Scientist: The target is a DUF4224 domain-containing protein from Rhodobacterales, possibly just one domain of it: MAQGICRMTPVEVPVLELLMREREKALSPREWKFRLAGYGYEIRDVAGRQMVTKLPENTDLGFLPAQGC

The starting antibody Fv, numbered sequentially along each chain, is: VH: EVKLDETGGGLVQPGRPMKLSCVASGFIDEYMYMNWVRQSPEKGLEWVAQIDSKEFNYETYYSDSVKGRFTISRDDSKSSVYLQMNNLRVEDMGIYYCTGKRGFYIYWGQGTSVTVSS VL: DVVMTQTPLSLPVSLGDQASISCRSSQSLDPELANKFFRWYLQKPGQSPKVLIYKASNRASGVPDRFSGSGSGTDFTLKISRVEAEDLGVYFCSQETPDSFTFGGGTKLEIK

The predicted pose of the binder on its target:
Amino acid sequence: MAQGICRMTPVEVPVLELLMREREKALSPREWKFRLAGYGYEIRDVAGRQMVTKLPENTDLGFLPAQGC
Amino acid sequence: EVKLDETGGGLVQPGRPMKLSCVASGFIDEYMYMNWVRQSPEKGLEWVAQIDSKEFNYETYYSDSVKGRFTISRDDSKSSVYLQMNNLRVEDMGIYYCTGKRGFYIYWGQGTSVTVSS
Amino acid sequence: DVVMTQTPLSLPVSLGDQASISCRSSQSLDPELANKFFRWYLQKPGQSPKVLIYKASNRASGVPDRFSGSGSGTDFTLKISRVEAEDLGVYFCSQETPDSFTFGGGTKLEIK
Repeated sequence: MAQGICRMTPVEVPVLELLMREREKALSPREWKFRLAGYGYEIRDVAGRQMVTKLPENTDLGFLPAQGC
Repeated sequence: EVKLDETGGGLVQPGRPMKLSCVASGFIDEYMYMNWVRQSPEKGLEWVAQIDSKEFNYETYYSDSVKGRFTISRDDSKSSVYLQMNNLRVEDMGIYYCTGKRGFYIYWGQGTSVTVSS
Repeated sequence: DVVMTQTPLSLPVSLGDQASISCRSSQSLDPELANKFFRWYLQKPGQSPKVLIYKASNRASGVPDRFSGSGSGTDFTLKISRVEAEDLGVYFCSQETPDSFTFGGGTKLEIK
């Protein structure tokens, strides 16, 4: 599968799926972050990449995959 | 642990200005949403203003009852939130609380009393 | 705008009674999201509101198990199975959306 190689993210697949499903429902980045806060996640912009944090522990789970994966 | 301390309340005549401050001890950062909420016997708890996190350029929002008269601001380097209240009215009187939200958690200060009386 | 209607306004009880307080939201929101930002508070005289229940049914730290929250979407209930003296005060509900932060009118729990 040479064409399917993407950089792995330390963020687990169930979390990624949740984040992306809620993004599709959201009308704006602000609404998306509001929705994710309801599930206990926070997204931060770090040097052009998006870090996922688990609340309330403030545990960084890792960066989201780059666009196009 | 976040603790919020409001100051700046007191007695003021109608039409005059007043500035409230809220200082966090423990932790306030650029990712928290900050609000002012007021409480009066007639109207109960009433949201007043919100200032978004740094990522959303500190966008501000106001209830219709204060829009154009009140300004919320923040200085994350001082862990502080402010409410500038201009042209105060009797109906603005009450206890003003600073709140901070992160995720589904909310933190409340102890409140500062604003009395508007001629 | 969201309006939170809380009933009753006053709830006189004897110690040891069960108490039940209702809160209704004027808007139909995504039920799961609405629950996540629904809270109950107790306010005692001279104090700020203290969170009792968050996410509609989760007790905040230190809140006794005689408090329970239930409901979803637009209809929420707080129950106290056996009222104690420290439970007296004013109870508020609240709900948050991306654009609003609204509160119920309060319920005063007091000795009859």

Where does it sit?

Colleague: The site spans helical target residues, including R30, K33, F34, R35, G38 and Y39, and a strand-and-loop patch around E42, R44, L55, P56 and N58. I'll label antibody residues heavy or light; unlabelled ones are the target's. Every structure and binding effect here is a computer prediction, not a measurement.

Scientist: What does light F37L/T97R do?

Colleague: That variant is expected to be a weaker binder, so the parent sequence stays. Light F37, in CDR-L1, lies against F34, A37 and G38, while light T97 only grazes F34. The variant has no reliable pose, so lost ring packing and a bulky new arginine are both just suspects.

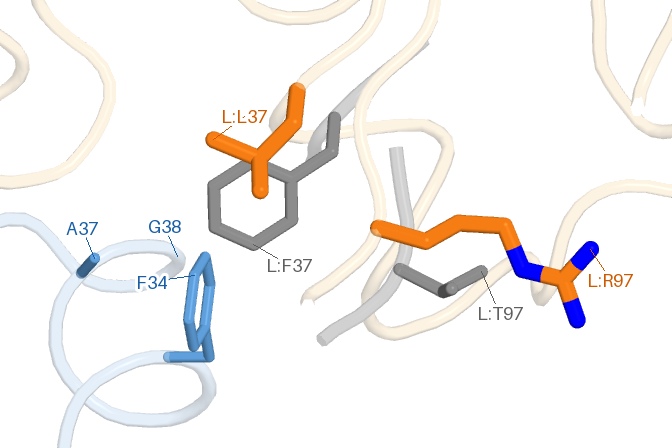
Light F37L/T97R near target F34, A37 and G38, with old side chains gray, new ones orange and target residues blue. Dashes in these pictures mark polar contacts in a single prediction; the discussion ignores those that don't recur across predictions.

Scientist: And heavy R102Y/G103E, in CDR-H3?

Colleague: Again we expect a weaker binder. Heavy R102 forms a salt bridge with E42, touches L55 and hydrogen-bonds to N58; heavy G103 brushes A37 and L55. No dependable pose emerges. Removing a positive charge while adding a negative one may be unwelcome near E42.

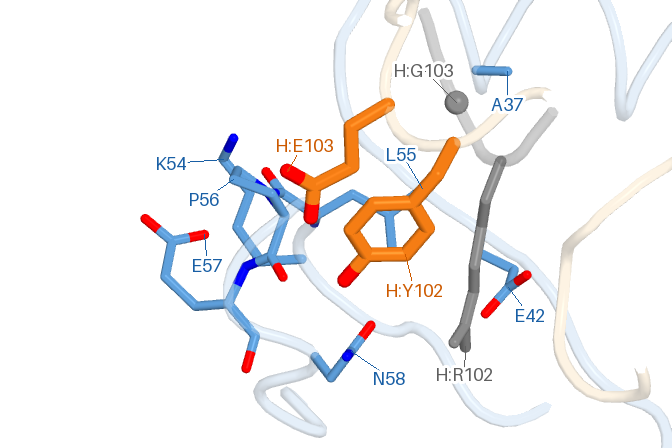
Heavy R102Y/G103E laid onto the earlier pose, near target A37, E42, L55 and N58.

Scientist: What about heavy G103M with light L33E/P98I?

Colleague: A weaker binder is expected, with its placement uncertain. In the parent sequence, light L33 rests on F34 and R35, and light P98 meets F34 while its backbone hydrogen-bonds to R30. Disturbing both may undermine the packing around F34, though the methionine could contribute too.

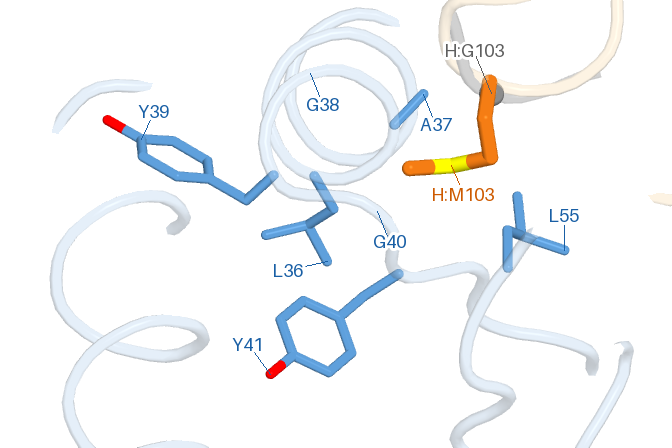
Heavy G103M laid onto the earlier pose, near target A37, G38 and L55.

Scientist: How does heavy F56Y with light L33I fare?

Colleague: It is expected to be a stronger binder and becomes the parent sequence. In CDR-H2, heavy Y56 keeps the ring against R30 and K33 and trades packing on P29 for a hydrogen bond to its backbone. Light I33 retains F34 and R35 and also reaches Y39. Either mutation could be responsible.

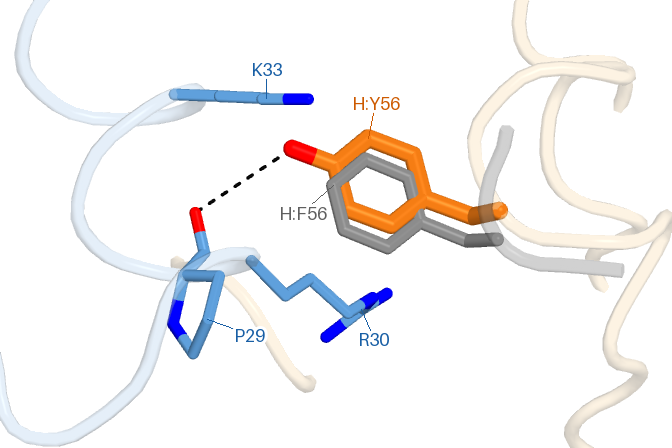
Heavy F56Y beside target P29, R30 and K33.

Scientist: Suppose we add heavy G103L/Y105N and light D30H.

Colleague: Then we expect a much weaker binder. Heavy Y105 had covered P56, and light D30 had paired with R35. Giving up a ring and an acid while enlarging the glycine leaves no trustworthy pose, and I can't apportion the blame.

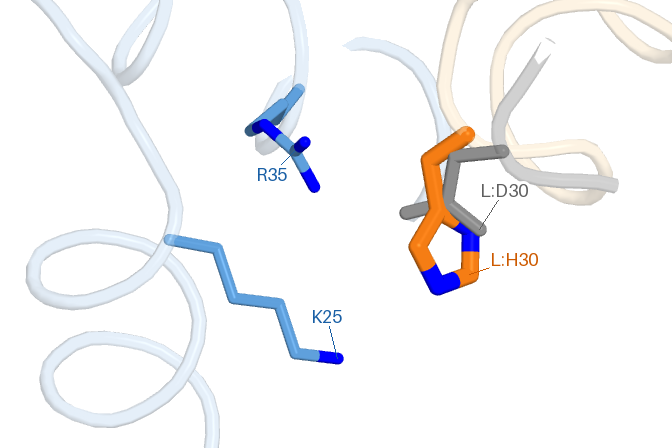
Light D30H near target K25 and R35.

Scientist: What happens with heavy Y31D and light K36L?

Colleague: The variant is expected to be a comparable binder, and isn't kept. Heavy Y31, in CDR-H1, leaned on R44; the aspartate instead sits near the like-charged E42. Light L36 touches G38 and Y39 as the lysine did. Elsewhere, heavy R102 gains contact with L55 and light E32 loses its salt bridge to K25. Neither replaced side chain appears essential.

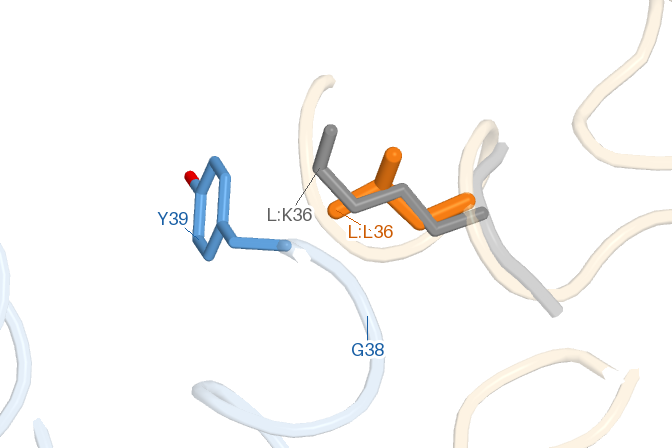
Light K36L beside target G38 and Y39.

Scientist: And heavy R102L with light E96N?

Colleague: That is expected to be a weaker binder. Heavy L102 settles against L55 and P56 but cannot make arginine's bonds to E42 and N58. Light N96 still touches F34, while light D99 loses its salt bridge to R30. Those polar losses may outweigh the new packing, including heavy F104 on G38 and G40.

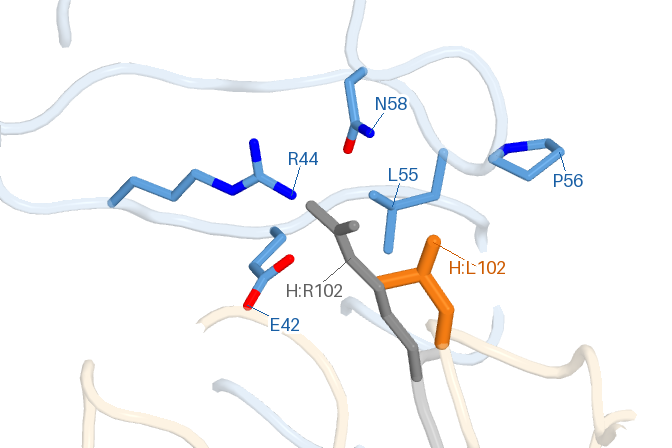
Heavy R102L among target E42, L55, P56 and N58.

Scientist: What of heavy R102Y/G103V?

Colleague: We expect a binder of similar strength, so the parent sequence stands. Heavy Y102 gives up the E42 salt bridge but keeps a hydrogen bond to N58, lies against P56 and bonds to its backbone. Heavy V103 nestles against L55 and P56. These gains may offset the losses, which include heavy E55's salt bridge to K33. So neither the arginine nor the glycine seems indispensable.

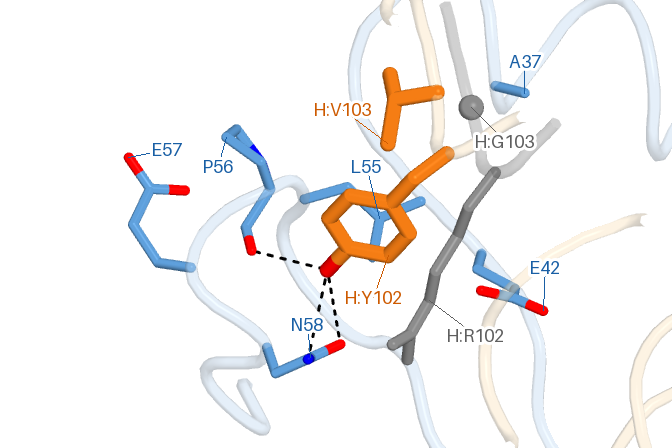
Heavy R102Y/G103V near target E42, L55, P56 and N58.

Scientist: How about light F37I/D99S?

Colleague: A much weaker binder is expected, with no convincing pose. The mutations remove the ring over F34, A37 and G38 and the CDR-L3 acid paired with R30. A branched side chain may cover that small-residue patch poorly, but the lost charge could matter too.

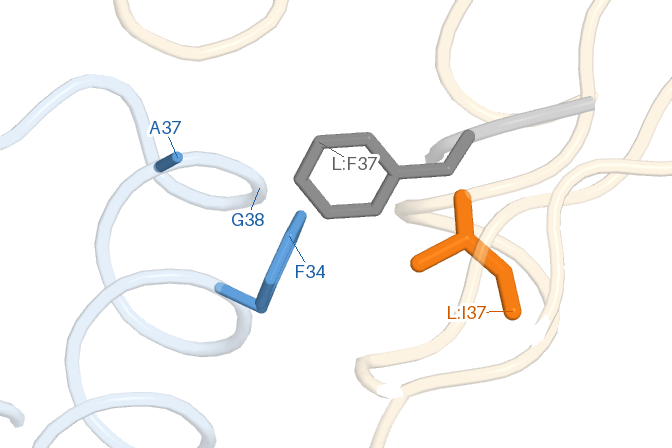
Light F37I beside target F34, A37 and G38.

Scientist: What if heavy Y56F comes with light K36N?

Colleague: This is expected to be a stronger binder, and it is the new parent sequence. Heavy F56 swaps the P29 hydrogen bond back for packing. Light N36 lets go of Y39 but hydrogen-bonds to the G38 backbone, as light K55 now does. Heavy F104 closes on G38 and G40, although light I33 leaves F34. A snugger fit around G38 is a plausible explanation.

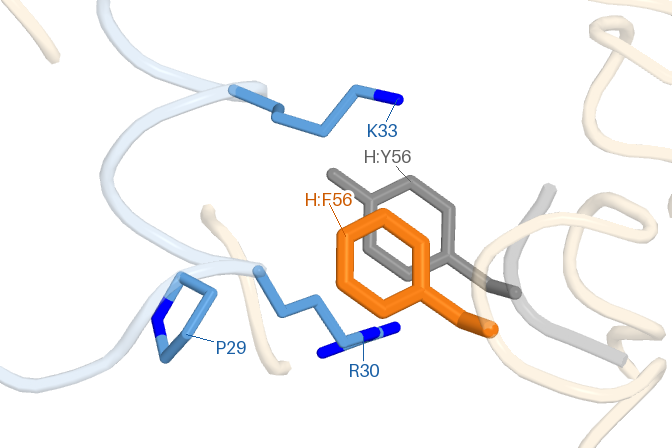
Heavy Y56F beside target P29, R30 and K33.

Scientist: And light I33D/E96D?

Colleague: We expect a much weaker binder, lacking a settled pose. Light I33 lay along R35, and light E96 against F34. Aspartate is short and polar, so it probably replaces that packing poorly, even with a positive charge nearby.

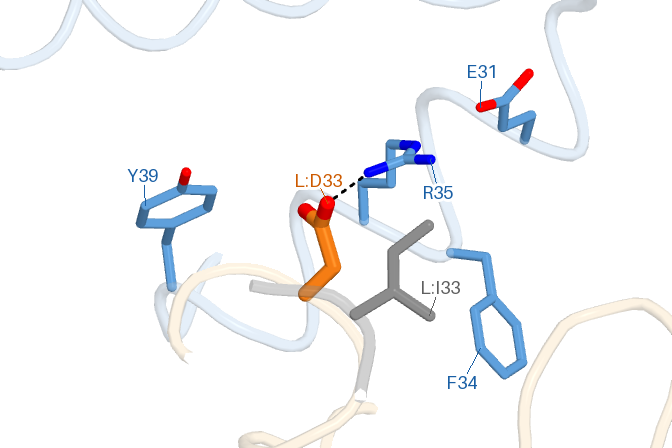
Light I33D near target E31, F34, R35 and Y39.

Scientist: What does heavy G103L with light F37L give?

Colleague: It is expected to be a much weaker binder and can't be placed reliably. Heavy G103 barely reached A37 and L55, so leucine might crowd that spot, though valine fitted alongside heavy Y102. The light F37 ring also disappears from F34, A37 and G38.

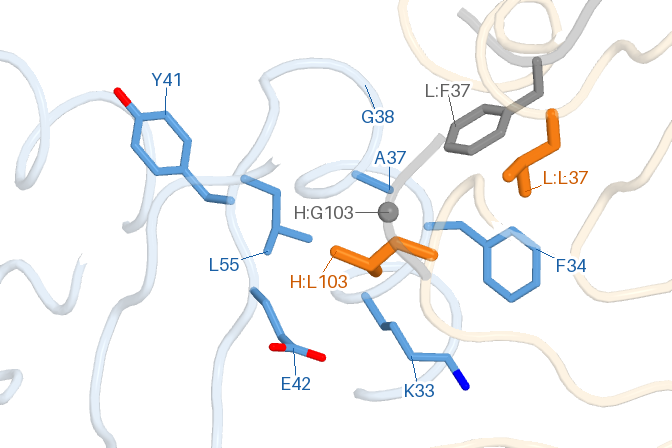
Heavy G103L and light F37L near target F34, A37, G38 and L55.

Scientist: And heavy D52E with light F37I?

Colleague: Here too, a much weaker binder is expected, with no clear pose. Heavy D52 pairs with R30, and glutamate keeps the charge but changes the reach. Every replacement of light F37 so far has lost the pose, which implicates the ring, although it never changes alone.

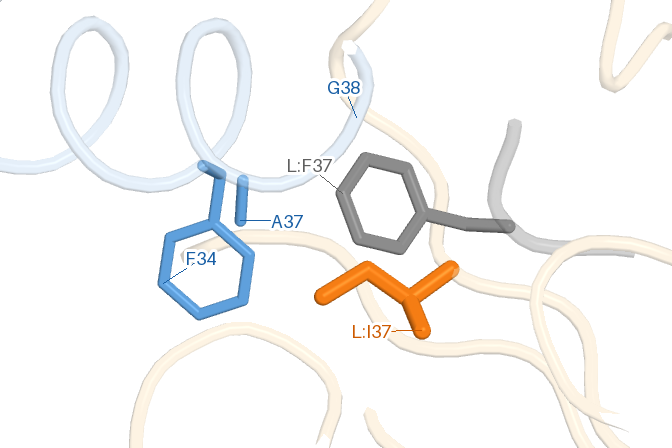
Light F37I against target F34, A37 and G38.

Scientist: What about heavy D29F/F56Y with light L29D?

Colleague: That variant is expected to be a stronger binder and takes over as the parent sequence. Position 29 makes no steady target contact in either chain, before or after. Heavy Y56 lies against R30 and K33, without the earlier P29 bond. Heavy Y61 gains a hydrogen bond to R30, and light D30 pairs with K25, though it also nears the like-charged E22. The loops may shift, but the mutated residues' own contacts don't explain the gain.

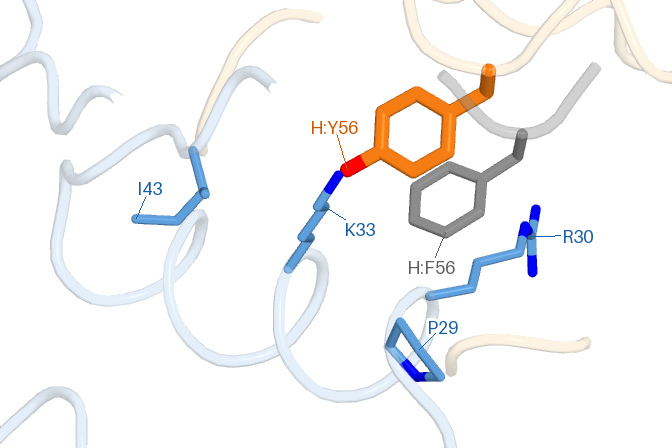
Heavy F56Y near target P29, R30, K33 and I43.

Scientist: And heavy Y56F/Y105F with light E96Q?

Colleague: We expect a weaker binder, so it is set aside. Both rings keep their contacts, but light Q96 drifts to the edge of F34. Light D30 loses K25 and approaches the like-charged E31, while light E32 switches its salt bridge from R21 to K25. Those shifts may matter more than the missing hydroxyls.

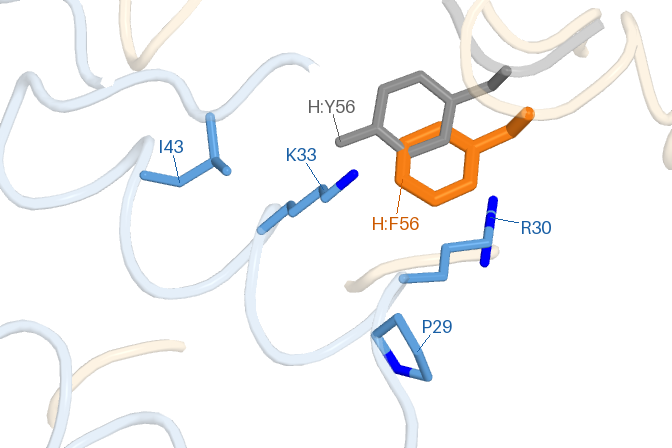
Heavy Y56F near target P29, R30, K33 and I43.

Scientist: Which design comes out best overall?

Colleague: The one carrying heavy D29F/F56Y and light L29D/L33I/K36N. It is expected to be a much stronger binder than the start, with a moderately confident interface: VH: EVKLDETGGGLVQPGRPMKLSCVASGFIFEYMYMNWVRQSPEKGLEWVAQIDSKEYNYETYYSDSVKGRFTISRDDSKSSVYLQMNNLRVEDMGIYYCTGKRGFYIYWGQGTSVTVSS VL: DVVMTQTPLSLPVSLGDQASISCRSSQSDDPEIANNFFRWYLQKPGQSPKVLIYKASNRASGVPDRFSGSGSGTDFTLKISRVEAEDLGVYFCSQETPDSFTFGGGTKLEIK

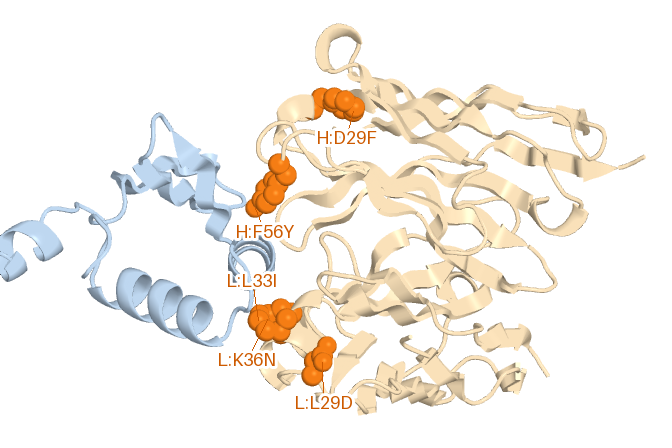
The final complex, with the target pale blue, the antibody pale orange and side chains differing from the start as orange spheres.

Scientist: So what does this target want?

Colleague: The predictions favor close packing around F34, A37 and G38: an aromatic at light 37, a hydrophobic side chain at light 33, and the original light E96 and P98. Light N36 suits the exposed G38 backbone. The basic residues take acids, with heavy D52 at R30, heavy E55 at K33 and light D30 at K25 and R35, plus a ring, phenylalanine or tyrosine, at heavy 56. Heavy 102 seems to need a hydrogen bond to N58, from arginine or from tyrosine paired with heavy V103, and heavy Y105 covers P56.

The predictions argue against aliphatic replacements for light F37, acids at light 33, and leucine, methionine or glutamate at heavy 103. Since mutations always come in groups, each preference remains an inference.